# Sequence changes in a nanobody against a Bacteroidota exonuclease domain-containing protein

Target sequence: MYAIIDVETTGVNAKSDRLTEIAIIIFDGEKIVKEYSSLINPEREIPYYITRITGINNSMVNSAPKFYELAKSIVEITEGCTFVAHNAAFDYRFIRAEFESLGYNYERETLDTIKLARKSIPGLRSYSLGKLCDEIGIEINNRHRAMGDAQATVELFKRIYQF

Starting nanobody sequence: QVQLQESGGGLVQPGGSLRLSCAASGSTANIFSRGWYRQAPGKQRELVAAILSDGDINYADSVKGRFTISRDNAKNTVYLQMNSLKPEDTAVYYCTAFDLEKFALYWGQGTQVTVSS

Modelled complex:
């Protein structure tokens, strides 16, 4: 069982920035068995350049649940799953930092689709999700929104991972 | 990597002006945003002003009408003109560049601005 995860954030630093959106796709190696997504109230302002990238603004997240309100669901949905993400260290650090603030030790085995793609499809000029998907013909819907990016990551994972 | 070099900080009386400069070098092709953050003692860093690759500009409410961000693309330099300075503007000012491709925020070393009589 694999949990393909994508997050959006207020910035690049898991210690000082917060989550604004999460998507989780549970994949059993053959098919998608569950999809989950939510906006998250980061309890701080989103920098303008982030809003321009993601389309997520302060008014959208002010009405969203805070991370502690989603924490139990995230643990339950991802239980027994390998944590899969494109640049997994980024998403994993952010999620772990949110759980740490609640006193919970969130720990999973991780797989990074950038590392898998470098091994499976060497020699590309970029392994960012957008450029990699362009190179191999995967369409991304709603780029920079968590579910759209997570769905593209599932398609990438299917192509590059030996199940 | 992007390297950023600030200049122009210093000591100024309330009501005075300073102009900060930030020159960028290195791999700047994918820079989506250039901007300025500041950090006062005991406070978190805050975004002051940003200019996007398409020319769109944003300011923190606390500096609107007093500060102006601008750029010179030929010199790879952004500027922050700070007018009508107040004691609460006292902070270390950092210029930044955000690379969308790498999802990385680069920082200058910081320049001190002190507004005091």
């Amino acid at each position: 069982m694999y949990a393909i995860i994508d997050v959006e954030t207020t910035g690049v630093n898991a210690k000082s920035d917060r989550l604004t959106e999460i998507a989780i796709i549970i994949f059993d190696g053959e098919k998608i068995v569950k999809e989950y997504s939510s906006l998250i109230n980061p309890e701080r302002e989103i920098p303008y350049y982030i809003t321009r990238i993601t389309g997520i603004n302060n008014s959208m997240v002010n009405s969203a649940p805070k991370f502690y309100e989603l924490a139990k669901s995230i643990v339950e949905i991802t239980e027994g799953c390998t944590f899969v993400a494109h640049n997994a260290a980024f998403d994993y650090r952010f999620i772990r930092a949110e759980f740490e603030s609640l006193g919970y030790n969130y720990e999973r085995e991780t797989l990074d689709t950038i590392k898998l793609a470098r091994k499976s499809i060497p020699g590309l000029r970029s392994y960012s999700l957008g450029k990699l998907c362009d190179e191999i013909g995967i369409e991304i819907n709603n780029r920079h929104r968590a579910m759209g990016d997570a769905q593209a990551t599932v398609e990438l994972f299917k192509r590059i991972y030996q199940f | 990597q992007v390297q950023l070099q600030e200049s122009g900080g210093g000591l100024v009386q309330p009501g005075g002006s300073l102009r900060l400069s930030c020159a960028a070098s290195g791999s700047t092709a994918n820079i989506f945003s250039r901007g300025w953050y500041r950090q006062a003692p005991g406070k978190q860093r805050e975004l002051v002003a940003a200019i996007l690759s398409d020319g769109d500009i944003n300011y923190a409410d606390s500096v609107k009408g007093r500060f102006t961000i601008s750029r010179d693309n030929a010199k790879n330099t952004v500027y922050l003109q700070m007018n009508s300075l107040k004691p609460e503007d006292t902070a270390v000012y950092y210029c930044t560049a955000f690379d969308l491709e790498k999802f990385a925020l680069y920082w200058g070393q910081g320049t001190q601005v002190t507004v005091s009589s």

The site on the exonuclease domain-containing protein centered on a helix bearing Tyr48, Tyr49, Ile50, Arg52 and Ile53. It also included the target's nonpolar Pro47, Val12 and Phe90, and a polar patch of Ser126, Ser128 and Lys131. All structures and outcomes below were computed predictions, and none was measured. Each trial was compared with the parent sequence, the best design up to that point.

## Trial 1: Leu100Ile and Phe103Asp

In the nanobody's CDR3, Leu100 rested on target Ile53, and Phe103 on target Val12 and Phe90. With Leu100Ile and Phe103Asp, predicted binding was far weaker, and the parent sequence was kept. The variant could not be placed reliably. A carboxylate facing nonpolar residues was a plausible cause, although the changes were not separated.

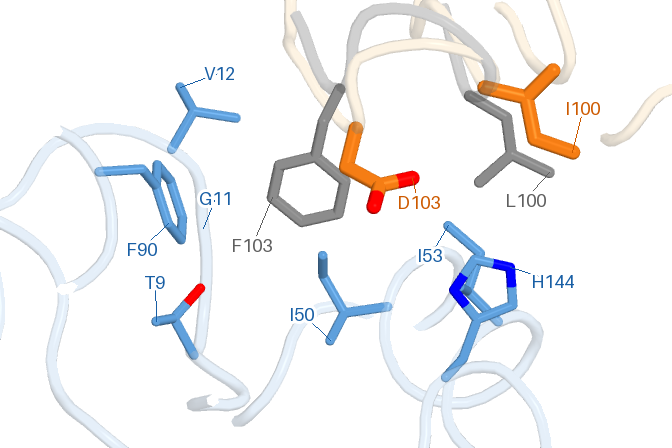
Phe103Asp and Leu100Ile overlaid on the parent pose near target Val12, Ile53 and Phe90, with old side chains gray, new ones orange and target residues blue. Only one of the repeated predictions is pictured each time, with dashes for its possible hydrogen bonds; the text goes by what most predictions agree on, which may be fewer bonds.

## Trial 2: Phe98Tyr and Phe103Met

Phe98Tyr added a hydroxyl to a CDR3 ring touching target Val12, Tyr49 and Ile53, while Phe103Met replaced the ring against target Val12 and Phe90. The pair came out far behind in the prediction and was dropped. No dependable complex emerged. Either burying a hydroxyl or exchanging a flat ring for a flexible chain could have disturbed the packing.

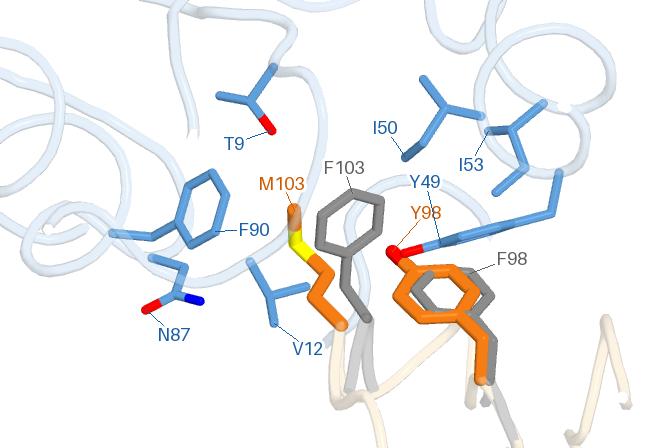
Phe98Tyr and Phe103Met among target Val12, Tyr49, Ile53 and Phe90.

## Trial 3: Phe98Leu

The single change Phe98Leu removed the ring that met target Val12, Tyr49 and Ile53. The calculation strongly disfavored it, so Phe98 stayed. The variant's position on the target was uncertain. Because leucine is also nonpolar, the result suggested that this position needed the size or flat shape of phenylalanine as well as its hydrophobicity.

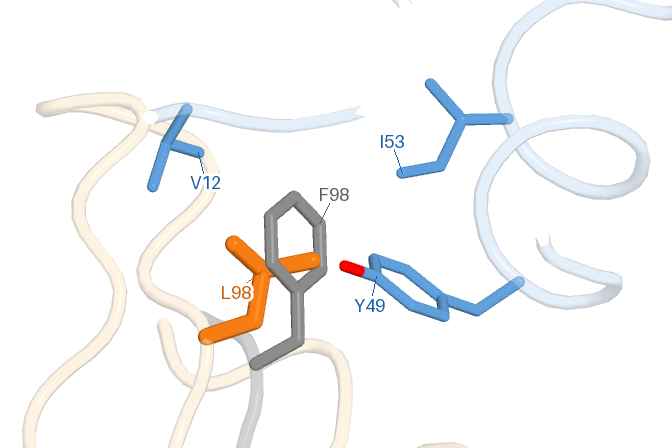
Phe98Leu with target Val12, Tyr49 and Ile53.

## Trial 4: Ser33Thr and Asp56Tyr

Ser33 in CDR1 touched target Tyr49. Asp56 in CDR2 lay against target Tyr48, hydrogen-bonded to it and formed a salt bridge with target Arg52. The variant carrying Ser33Thr and Asp56Tyr was expected to be a much weaker binder and was set aside. Its contacts could not be assigned. Loss of the charge pair, crowding by threonine's methyl group, or both may have been responsible.

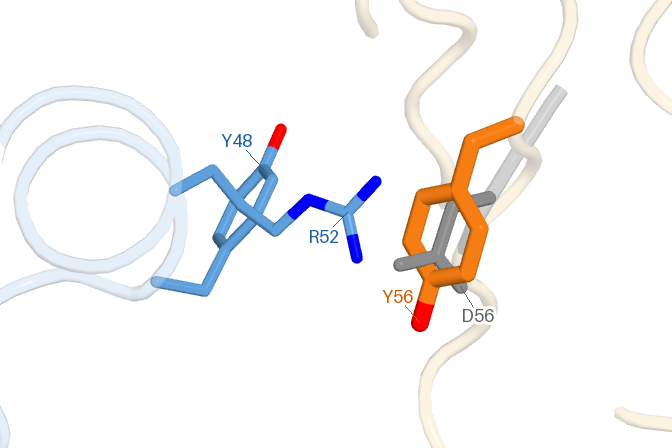
Asp56Tyr beside target Tyr48 and Arg52.

## Trial 5: Ser33Asp and Leu105Asn

Ser33Asp introduced a charge next to target Tyr49, and Leu105Asn put an amide where a CDR3 leucine had touched target Val12. Predicted binding was much weaker, and neither change was kept. No trustworthy arrangement was found. Both short polar side chains may have had to shed water without finding suitable partners.

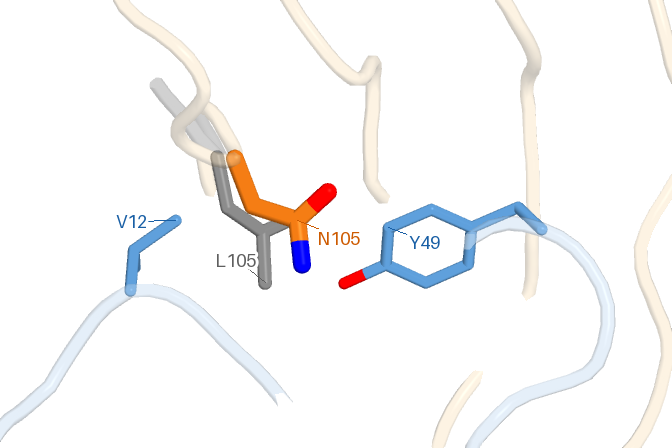
Leu105Asn superimposed on the parent pose, with target Val12 and Tyr49.

## Trial 6: Phe32Met and Phe103Asp

Phe32Met replaced a CDR1 ring lying across target Tyr49, Arg52 and Ile53, and Phe103Asp replaced the ring against target Val12 and Phe90. This variant fell far behind in the prediction and was discarded. Its binding mode was unresolved. Phe103Asp, shared with trial 1, was again a likely liability, though the loss of Phe32 could also have mattered.

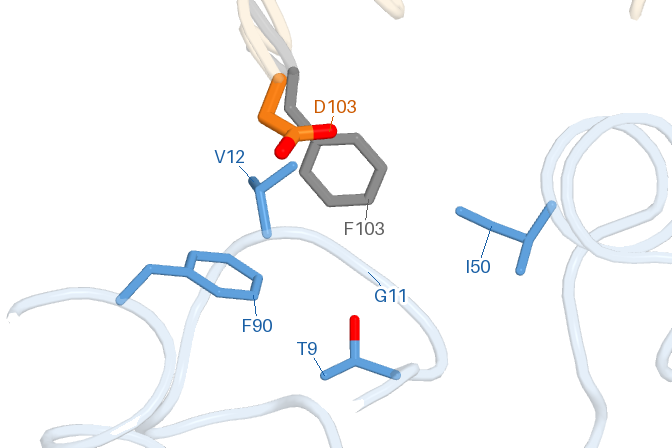
Phe103Asp overlaid on the parent pose near target Val12, Ile50 and Phe90.

## Trial 7: Phe32Trp and Asp56Ile

Phe32Trp enlarged the ring on target Tyr49, Arg52 and Ile53, while Asp56Ile removed the carboxylate that engaged target Tyr48 and Arg52. The combination was heavily disfavored by the calculation, and the parent sequence stood. The nanobody had no reliable placement. Tryptophan may have been too bulky, and isoleucine could supply neither aspartate's hydrogen bond nor its salt bridge.

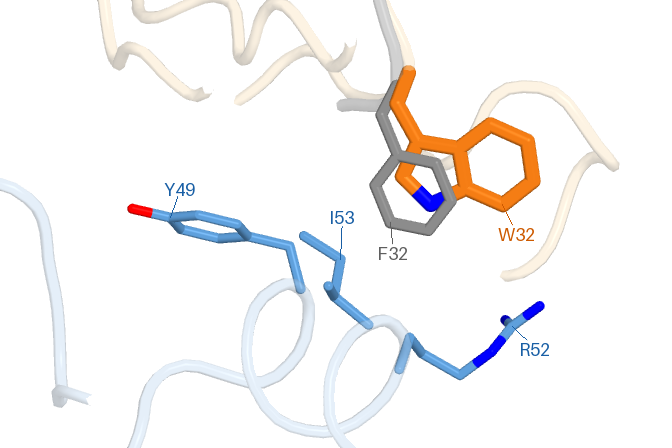
Phe32Trp laid onto the parent pose, with target Tyr49, Arg52 and Ile53.

## Trial 8: Asn30Leu

Asn30Leu altered a CDR1 residue that only grazed target Lys131. Predicted binding was weaker, so Asn30 was retained. The leucine made no consistent contact with the target, and Glu101 in CDR3 lost its packing against target Lys131. The cost may therefore have been indirect, arising from a shift in the neighboring loop.

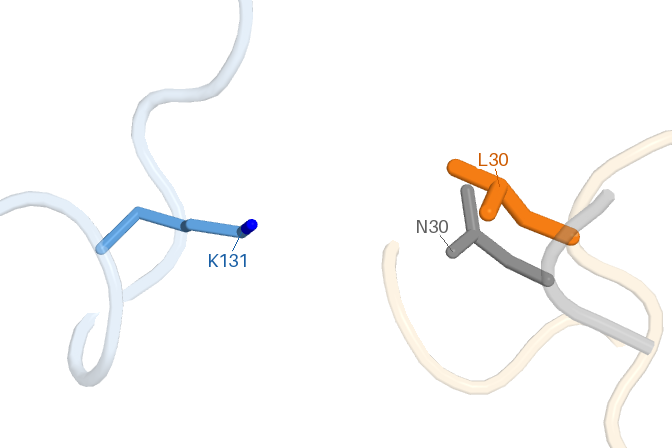
Asn30Leu and target Lys131.

## Trial 9: Leu100Val and Leu105Glu

Leu100Val shortened the side chain on target Ile53, and Leu105Glu placed an acid where leucine had met target Val12. The variant came out ahead in the prediction and became the parent sequence.

Both contacts persisted, and Glu105 added a hydrogen bond to target Tyr49. In the nanobody framework, Tyr37 gained a hydrogen bond to the same tyrosine and Leu47 packed against it, while Phe98 in CDR3 reached target Ile50. Glutamate, longer than the asparagine of trial 5, could plausibly offer its methylenes to the valine while reaching the tyrosine hydroxyl. Neither change was tested alone, however.

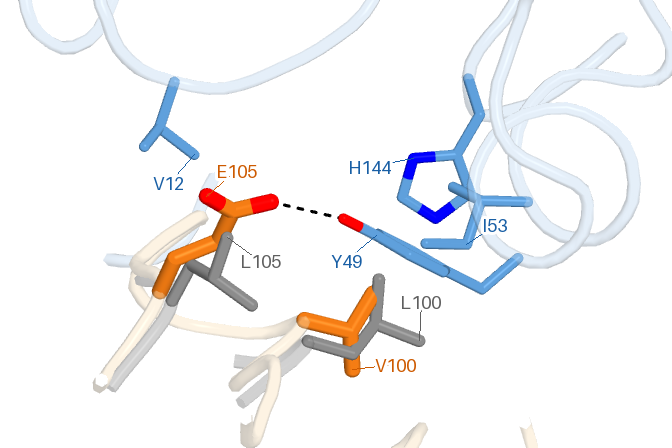
Leu105Glu and Leu100Val with target Val12, Tyr49, Ile53 and His144.

## Trial 10: Phe98Gly and Phe103Ser

Phe98Gly deleted the side chain now touching target Tyr49, Ile50 and Ile53, and Phe103Ser removed the ring on target Val12 and Phe90. The result was expected to be a far weaker binder and was not carried forward. No well-defined complex was obtained, probably because much of the nonpolar surface of CDR3 was gone.

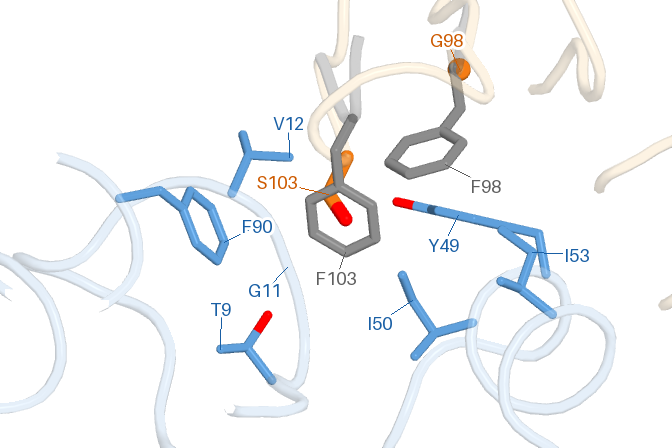
Phe103Ser and Phe98Gly overlaid on the parent pose near target Val12, Tyr49, Ile50, Ile53 and Phe90.

## Trial 11: Ser33Ala

Ser33Ala took the hydroxyl from the CDR1 residue next to target Tyr49. The calculation favored this change, and it joined Val100 and Glu105 in the parent sequence. Alanine touched the same tyrosine, so the contacts alone did not explain the gain. A small nonpolar group may have suited the aromatic ring better than a hydroxyl did.

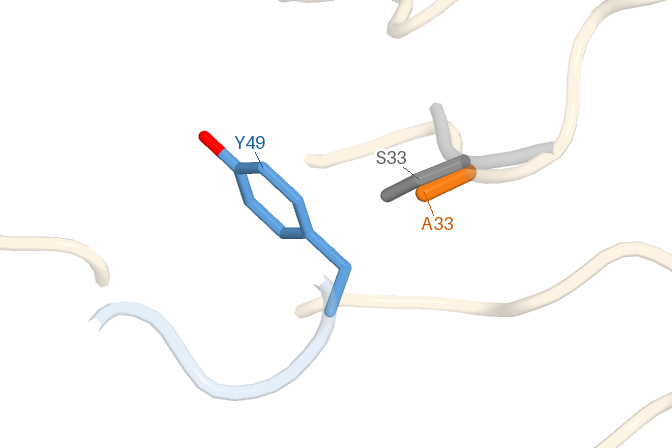
Ser33Ala next to target Tyr49.

## Trial 12: Asn30Trp and Phe32Pro

Asn30Trp enlarged a residue that by now had no stable target contact, and Phe32Pro removed the ring spanning target Tyr49, Arg52 and Ile53. Predicted binding was far weaker, and both changes were dropped. The interface could not be modelled with confidence. Proline may have distorted CDR1 besides sacrificing aromatic packing, and a penalty from tryptophan could not be excluded.

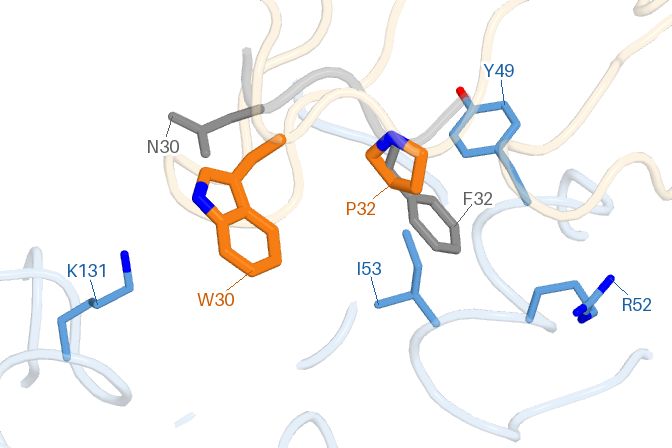
Phe32Pro and Asn30Trp with target Tyr49, Arg52, Ile53 and Lys131.

## Trial 13: Leu52Trp and Glu105Val

Leu52 in CDR2 sat against target Tyr48, Tyr49 and Arg52, while Glu105 touched target Val12 and hydrogen-bonded to target Tyr49. Leu52Trp with Glu105Val came out far behind in the prediction, leaving the parent sequence unchanged.

Trp52 kept leucine's partners, reached target Ile53 and hydrogen-bonded to target Tyr48. In the framework, the Gly35 backbone hydrogen-bonded to target Tyr49, Tyr37 did so to the backbone of target Tyr48, and Leu47 packed against that residue. However, Val105 merely touched target Tyr49, and nanobody Phe32 lost its hold on target Tyr49, Arg52 and Ile53. The indole may have displaced Phe32, and the new contacts apparently did not repay that loss and the loss of glutamate's interactions.

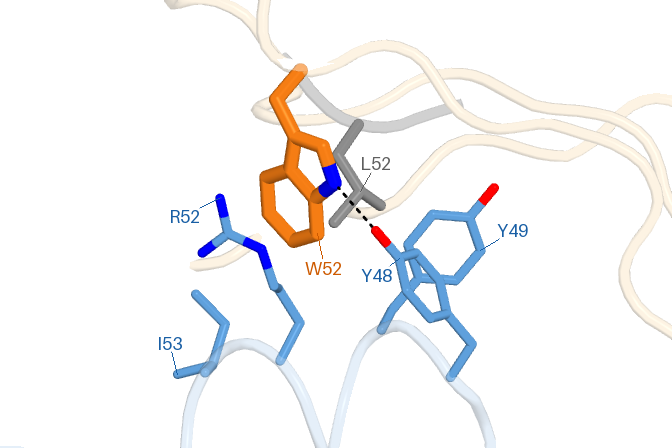
Leu52Trp among target Tyr48, Tyr49, Arg52 and Ile53.

## Trial 14: Val100Ile and Phe103Tyr

Val100Ile lengthened the side chain on target Ile53, and Phe103Tyr added a hydroxyl to a ring then contacting target Gly11, Val12, Ile50 and Phe90. This variant was expected to be a stronger binder and became the parent sequence.

Ile100 still met target Ile53, while Tyr103 retained only target Val12 and Phe90, so the contacts offered no clear explanation. Isoleucine may have filled space better, or the hydroxyl may have suited a partly exposed ring edge. The acceptance of Ile100 here also pointed toward Asp103 as the problem in trial 1.

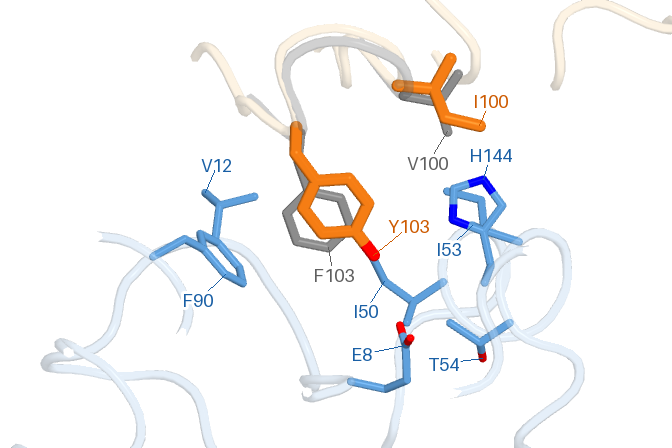
Phe103Tyr and Val100Ile near target Val12, Ile50, Ile53 and Phe90.

## Trial 15: Ala33Lys

Ala33Lys replaced the methyl group against target Tyr49 with a long, positively charged chain. It was disfavored by the calculation, and Ala33 remained. Lysine still touched that tyrosine, but nanobody Tyr37 and Leu47 lost their respective hydrogen bond and packing with it, and Phe98 lost contact with target Ile50. The larger residue probably crowded a closely fitted region.

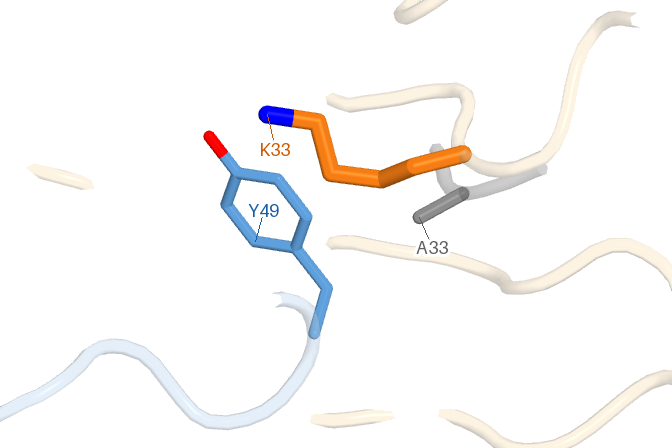
Ala33Lys beside target Tyr49.

## The resulting design and what the target favored

The best design came from trial 14 and carried Ser33Ala, Leu100Ile, Phe103Tyr and Leu105Glu relative to the start. Its predicted binding was far stronger than that of the starting nanobody, and its interface was modelled with confidence.

Final nanobody sequence: QVQLQESGGGLVQPGGSLRLSCAASGSTANIFARGWYRQAPGKQRELVAAILSDGDINYADSVKGRFTISRDNAKNTVYLQMNSLKPEDTAVYYCTAFDIEKYAEYWGQGTQVTVSS

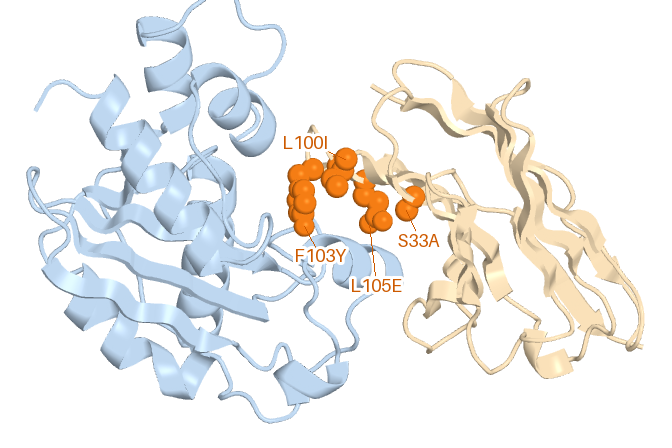
The whole final complex, with the target pale blue, the nanobody pale orange and side chains that differ from the start as orange spheres.

The predictions favored a binder that closely surrounded target Tyr49, with a small alanine at position 33, packing from Phe32, Leu47 and Phe98, and hydrogen bonds from Tyr37 and Glu105. They also favored a branched nonpolar residue at position 100 against target Ile53, and an aromatic ring at 103 against target Val12 and Phe90. Around this core, nanobody Leu52 and Asn58 lay against target Tyr48, Asp54 and Asp56 paired with target Arg52, and Glu101 engaged target Ser126, Ser128 and Lys131. Of those acids, only Asp56 was varied.

The calculation disfavored leucine at nanobody position 30 or 98 and lysine at 33, each tested alone. Paired changes argued, less directly, against removing the ring at 103, replacing Phe32, losing the acid at 56, or enlarging Leu52 while giving up Glu105.